The target is a bacterial DUF1353 domain-containing protein.

Target sequence: MNRLKEIKELKALAEELQLENREIIRKYKITELAGIYNGIGPDSFPEWLRGLVSALHPSLAVVAFIHDIEWHESDGSKEKFTESNNRFKTNGCTVAKANYSWWNPLRYIVMNHARRFGNICQLFGWAAWCSPCECTVCRKKRGEK

Starting antibody Fv, numbered sequentially along each chain: VH: QVQLLESGAVLARPGTSVKISCKASGFSLTYYSVHWVKQRPGQGLEWIGGNDPSKGEAMYDPKFQGRVTITADTSTSTVFMELSSLRSEDTAVYYCAREHFDTLDYWGQGTLVTVSS VL: DIQMTQSPSSLSASVGDRVTITCKASQDINGVLSWYQQKPEKAPKSLIYYADTLQDGVPSRFSGSGSGTDYTLTISSLQPEDFATYYCLQNLTDVDTFGGGTKVEIK

Backbone model:
Amino acid sequence: MNRLKEIKELKALAEELQLENREIIRKYKITELAGIYNGIGPDSFPEWLRGLVSALHPSLAVVAFIHDIEWHESDGSKEKFTESNNRFKTNGCTVAKANYSWWNPLRYIVMNHARRFGNICQLFGWAAWCSPCECTVCRKKRGEK
Amino acid sequence: QVQLLESGAVLARPGTSVKISCKASGFSLTYYSVHWVKQRPGQGLEWIGGNDPSKGEAMYDPKFQGRVTITADTSTSTVFMELSSLRSEDTAVYYCAREHFDTLDYWGQGTLVTVSS
Amino acid sequence: DIQMTQSPSSLSASVGDRVTITCKASQDINGVLSWYQQKPEKAPKSLIYYADTLQDGVPSRFSGSGSGTDYTLTISSLQPEDFATYYCLQNLTDVDTFGGGTKVEIK
């Protein structure tokens, strides 16, 4: 799949589903988003955590999209770290409810995937959250000032 | 309701500067860039530049680099464009427009700037 | 620095005609192109973004297509309110670029 086509679809889906913090997407040109989102998590994730991102249910891609942008903008704040990981769970539940009826067990499997992944990021992601992103955009924001 | 309201028409002399404003309502400048577009009488549209909330700096067409300054004040929801060293070729209508989904979806009414000797 | 070549610069057509306007980019812009309509003494109005997606409230007689360097705006059955000037804009790079415009006039 063309990466720009995927990004266009994820932007549209985030708005359609009214996902929390979807506003963060609006700040970036599509080519910048393609540099931030790669489907395997933030650049600062260790390899084993990127493997877990790759194993997420496909419907959670839009949730990971917002989460990756939030981690790209990391200021090292513990409060924002926790908010980002909790939002992954909330948005994952929103996606599951949009995709599956209350009687379908897949709804609850996807919700559980989202909750587990948010918890894993909370428990093991702190070093990656604090590690500066090395892309041109992040370097400027850190203020090589 | 998304709305962009520009400041009034300006008559200026060559060599001076003009600063025009674009008041945004219905959306936040924290999340949206605003771009400026020039249109000379009877001519087409020409992109000047835009602020960029992701980078914190404005981007400009090289033709205007050094003469134009675009700033945004999020507390007043207002974007400004200042054009210096005015020439007769700067006589035009100047539009502000909001960017969403890599397109200019809402436009101001336009500000006529007339540069006369 | 991407150049946009829009053609034709003007055309004459009758109500009900099918109208086709093209834009050619100097390099691949990956479908990051928008179309605008401008009537005299009015601000432009957004019609289409990402080459083929209609803006909300735009009639279905408008459509966009294209990829790579070649893009097309089509009006399937021209209406009296469609007589205007049309512009394309590439938004892929940090420096955006308009096409030269196409004036659609009543025959």

All the structures and binding outcomes here are computed predictions, and none has been measured.

Problem. In CDR-H2 of the starting design, the first template, what does the mutation VH D52S do?

Solution. Predicted binding is improved. The aspartate sits near target E32, so a neutral serine probably relieves charge repulsion. Serine makes no steady contact itself, but VH S54 gains a hydrogen bond to target E32, and VH Y31 adds packing on target I24 and a backbone hydrogen bond with target K27. This design becomes the template.

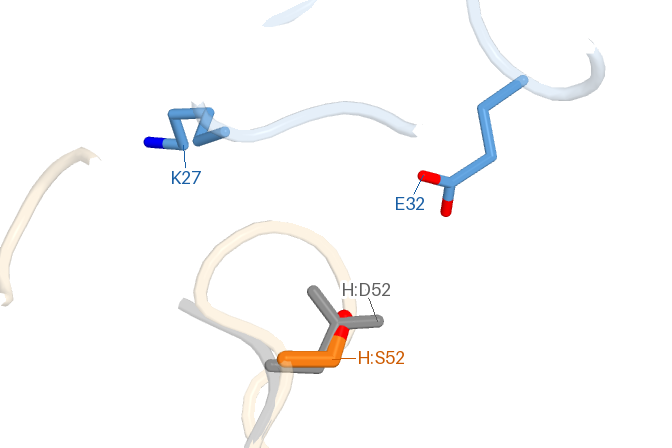
VH D52S with target K27 and E32, showing the old side chain in gray, the new in orange and target residues in blue. Each close-up shows one of several predicted models, with close polar atoms joined by dashes; the text follows the consensus of the predictions, so the two can differ.

Problem. How does a design with VH Y31Q in CDR-H1 and VL Y50K in CDR-L2 fare?

Solution. It ranks far lower. In the template, VH Y31 lies against target E23, I24 and K27, while VL Y50 rests on target K8 and I30 and hydrogen-bonds to target K11. Losing both rings plausibly removes important packing, but the model cannot place this design reliably, so its contacts are unknown.

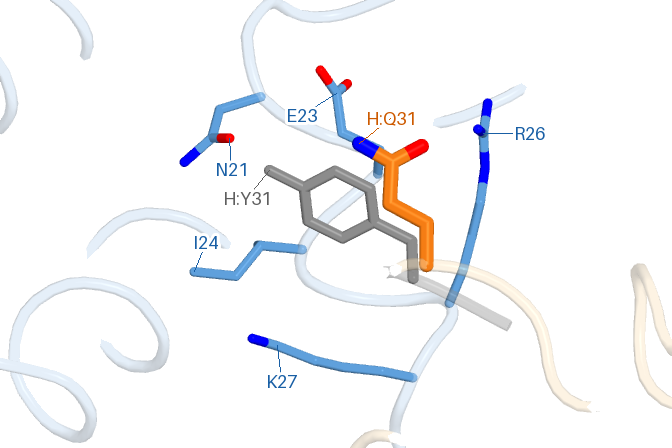
VH Y31Q with target E23, I24 and K27.

Problem. What follows from VL N91D in CDR-L3?

Solution. Predicted binding is essentially unchanged, and the template stays. The backbone hydrogen bond to target K29 persists, a salt bridge joins it, and VL N30 gains a backbone hydrogen bond to target K8. Target K29 already pairs with VH E99 and VL D96, so another acid may add little.

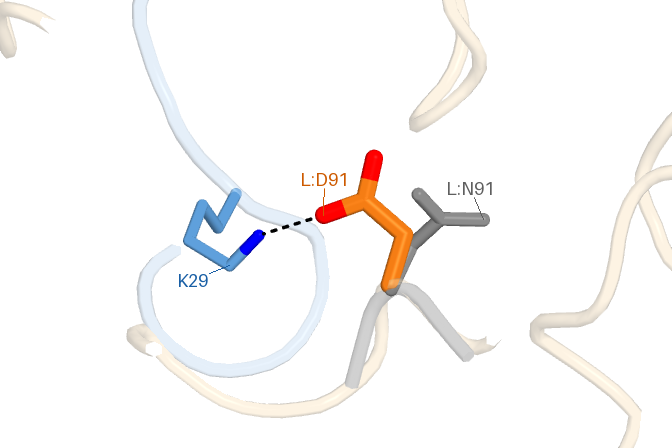
VL N91D with target K29.

Problem. How does VH Y31W, a larger ring in CDR-H1, compare with the template?

Solution. It ranks about the same and is not kept. Tryptophan reproduces the packing on target helix residues E23, I24 and K27, along with the backbone hydrogen bond. Either aromatic ring seems able to cover this surface.

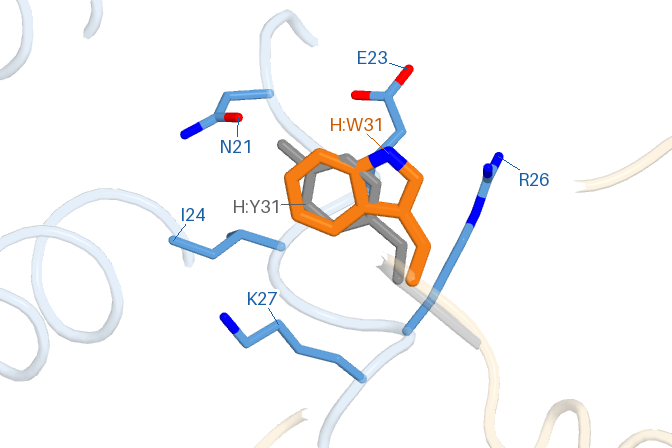
VH Y31W with target E23, I24 and K27.

Problem. What is the effect of VL T53R in CDR-L2?

Solution. By the model, this design is more likely to bind, and it becomes the template. Threonine has no lasting target contact, whereas the long, positive arginine reaches target E9 on a helix. The resulting salt bridge probably contributes to the gain. VL N30 also picks up a backbone hydrogen bond to target K8.

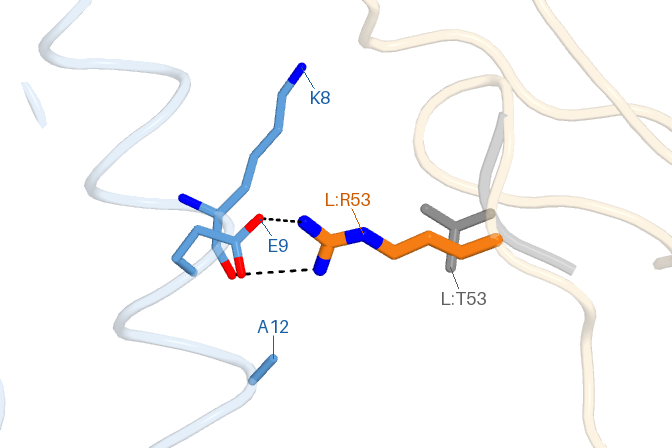
VL T53R with target K8, E9 and A12.

Problem. Where does VH Y31M in CDR-H1, combined with VL G31A in CDR-L1, rank?

Solution. It ranks lower. Methionine keeps the backbone hydrogen bond with target K27 but loses the ring's packing on target E23 and I24. VL position 31 only grazes target K8 with either residue, and VL R53 gains packing on that lysine. The missing ring is the likelier cause, though the mutations are not tested separately.

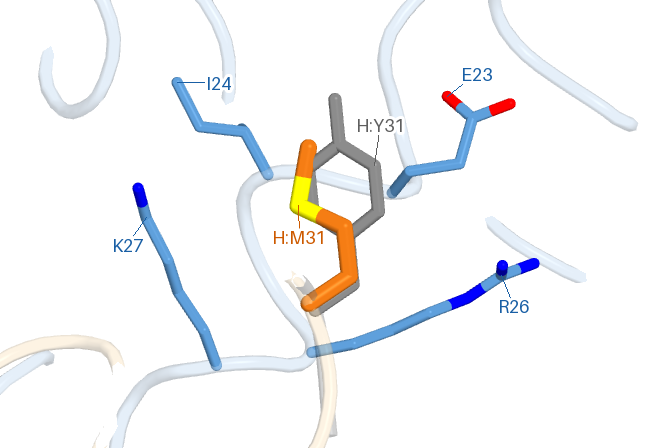
VH Y31M with target E23, I24 and K27.

Problem. What happens when VL D94N removes a charge from CDR-L3?

Solution. Predicted binding is about the same, so the template stands. Both residues only brush target K29, which suggests that this charge matters little. VH Y31 and VH S54 gain packing on target K27, without evident benefit.

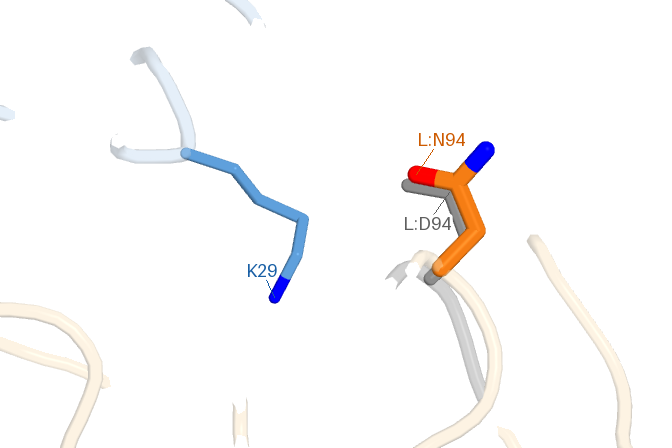
VL D94N with target K29.

Problem. How does the model judge VL Y50Q in CDR-L2?

Solution. Predicted binding is reduced. Glutamine still lies against target K8 but loses the packing on target I30 and the hydrogen bond to target K11. The salt bridges from VH E99 to target K29 and from VL R53 to target E9 also disappear, as does the hydrogen bond from VH D102 to the backbone of target I30. The rigid tyrosine appears to support the wider interface.

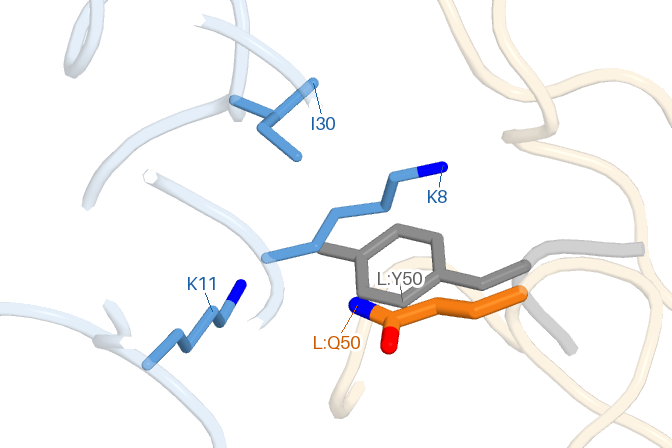
VL Y50Q with target K8, K11 and I30.

Problem. What do VH E99I and VH H100F do together in CDR-H3?

Solution. The design ranks higher, and both mutations enter the template. Phenylalanine keeps histidine's packing on target R26 and extends it to target E15, while VL R53 gains packing on target K8. Isoleucine gives up the salt bridge to target K29 and finds no stable contact, and VH K55 loses its bridge to target E32. A nonpolar ring against the carbon stems of charged side chains may outweigh those losses, but neither mutation can be credited alone.

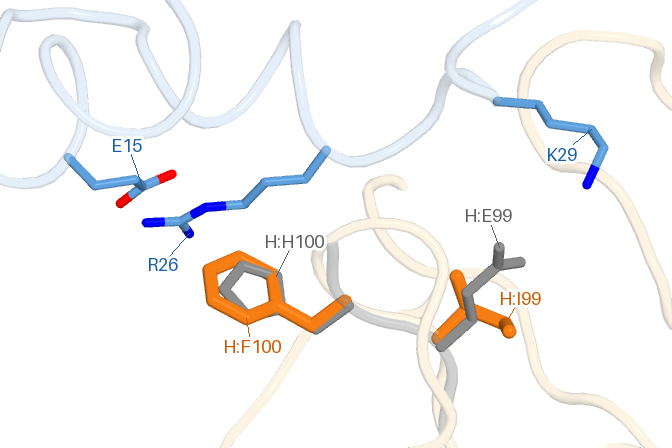
VH H100F and VH E99I with target E15, R26 and K29.

Problem. What comes of pairing VL Y50L in CDR-L2 with VL L92I in CDR-L3?

Solution. Predicted binding is greatly reduced. VL L50 still touches target K8 and I30 but has no hydroxyl to bond with target K11, while VL I92 keeps leucine's contact with target T31. VL V32 comes away from target I30 and VL R53 from target K8, although VH K55 regains its salt bridge. Hydrophobicity alone seems insufficient at one or both positions.

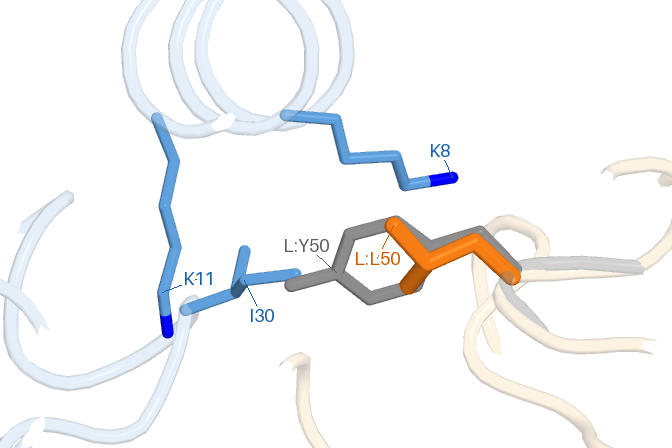
VL Y50L with target K8, K11 and I30.

Problem. What does VH Y31Q in CDR-H1 do by itself?

Solution. The design is less likely to bind, by the model. Glutamine retains contact with target E23 and the backbone hydrogen bond with target K27, but no longer covers target I24. VH S54 gains packing on target K27. Together with the tryptophan and methionine designs, this suggests that an aromatic ring reaching the nonpolar target I24 is valuable.

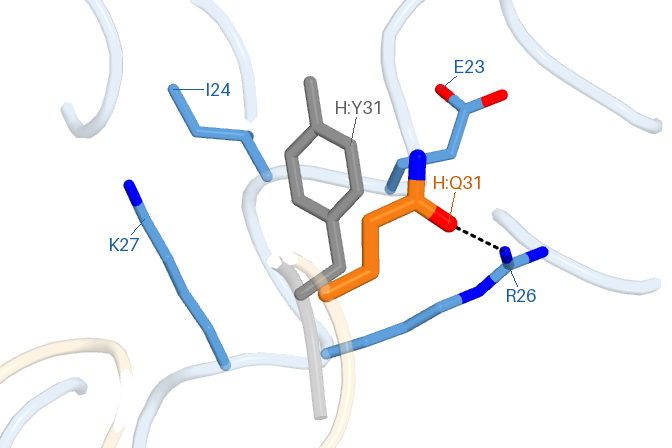
VH Y31Q with target E23, I24, R26 and K27.

Problem. How does VH F101Y in CDR-H3 fare alongside VL L92A in CDR-L3?

Solution. This design ranks lower. Tyrosine stays on target A12 and E15 but loses target K11, and the short alanine only skims target T31, where leucine packs. VL Y50 loses its hold on target K11 and I30, and VL R53 its hydrogen bond to target K8, while VH packing on target K27 and K29 increases. The added hydroxyl, the shortened side chain or both could be responsible.

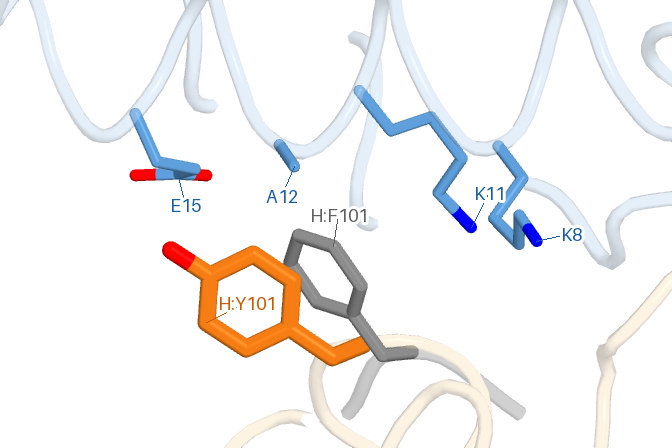
VH F101Y with target K11, A12 and E15.

Problem. What results from VL G31S in CDR-L1 with VL L92Q in CDR-L3?

Solution. The model finds it far less likely to bind. Serine, like glycine, hardly meets target K8. Glutamine keeps the packing on target T31 and adds a backbone hydrogen bond to it, and VH Y31 gains packing on target K27. These contacts do not explain the drop.

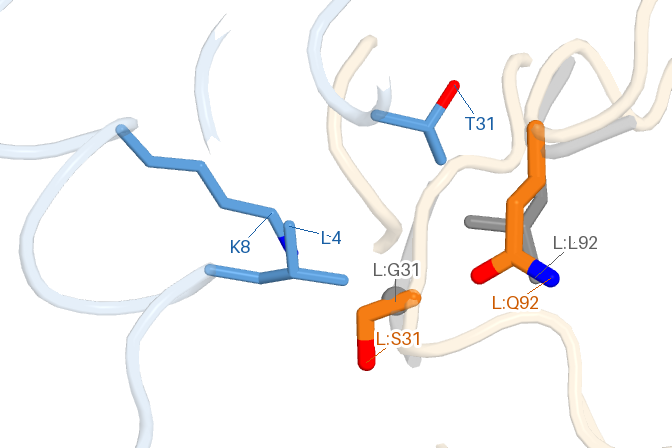
VL L92Q and VL G31S with target L4, K8 and T31.

Problem. What changes when VH S54A removes a hydroxyl from CDR-H2?

Solution. The ranking is about level, and the template keeps serine. Alanine loses the hydrogen bonds to target E32 and the backbone of target K27, but stays against target Y28 and adds packing on target K27. That packing, with a restored salt bridge from VH K55 to target E32, may compensate.

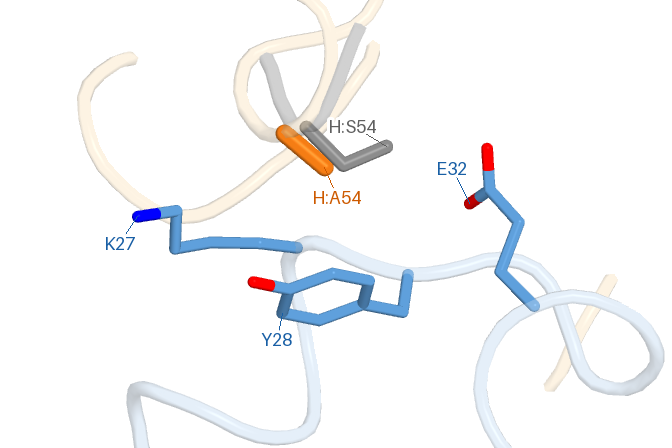
VH S54A with target K27, Y28 and E32.

Problem. How do VH Y32N in CDR-H1 and VH F101I in CDR-H3 affect the design?

Solution. Predicted binding is reduced. Asparagine scarcely reaches target R26, where tyrosine both packs and hydrogen-bonds. Isoleucine keeps target E15 but loses target K11 and A12. VL Y50 also lets go of target K11 and I30, and VH D102 loses its hydrogen bond to the latter. New contacts at target K27 and E32 apparently cannot offset these losses, though each mutation's share is unknown.

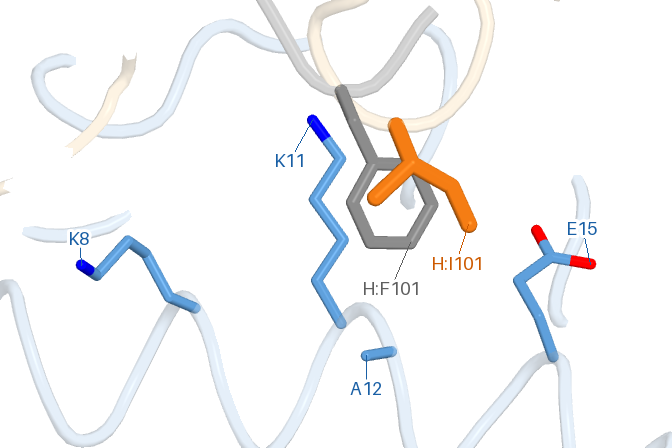
VH F101I with target K11, A12 and E15.

The best design overall carries VH D52S, VH E99I, VH H100F and VL T53R. It ranks far higher than the start, with a confidently predicted interface.

Final sequence: VH: QVQLLESGAVLARPGTSVKISCKASGFSLTYYSVHWVKQRPGQGLEWIGGNSPSKGEAMYDPKFQGRVTITADTSTSTVFMELSSLRSEDTAVYYCARIFFDTLDYWGQGTLVTVSS VL: DIQMTQSPSSLSASVGDRVTITCKASQDINGVLSWYQQKPEKAPKSLIYYADRLQDGVPSRFSGSGSGTDYTLTISSLQPEDFATYYCLQNLTDVDTFGGGTKVEIK

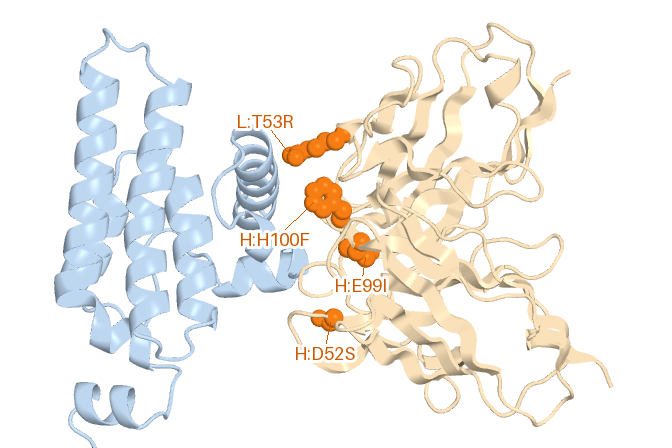
The final complex, with the target in pale blue, the binder in pale orange and side chains that differ from the start as orange spheres.

Although this site is rich in charged residues, the predictions favor aromatic rings lying across it. VH position 31 suits tyrosine or tryptophan over target E23 and I24. VL position 50 suits tyrosine, which combines packing on target K8 and I30 with a hydrogen bond to target K11. VH Y32, F100 and F101 together cover target K11, A12, E15 and R26, and VL L92 meets target T31, though the evidence for these comes only from paired mutations.

Charge is favored selectively: a small neutral residue at VH position 52, and arginine at VL position 53, which first pairs with target E9 and in the final design packs and hydrogen-bonds at target K8. VH D102 and VL D96 form salt bridges with target K11 and K29, respectively, but are never varied.

The predictions argue against an acid at VH position 52, against replacing the interface rings with nonaromatic side chains, and against combining VL G31S with VL L92Q. An extra acid beside target K29 brings no predicted gain.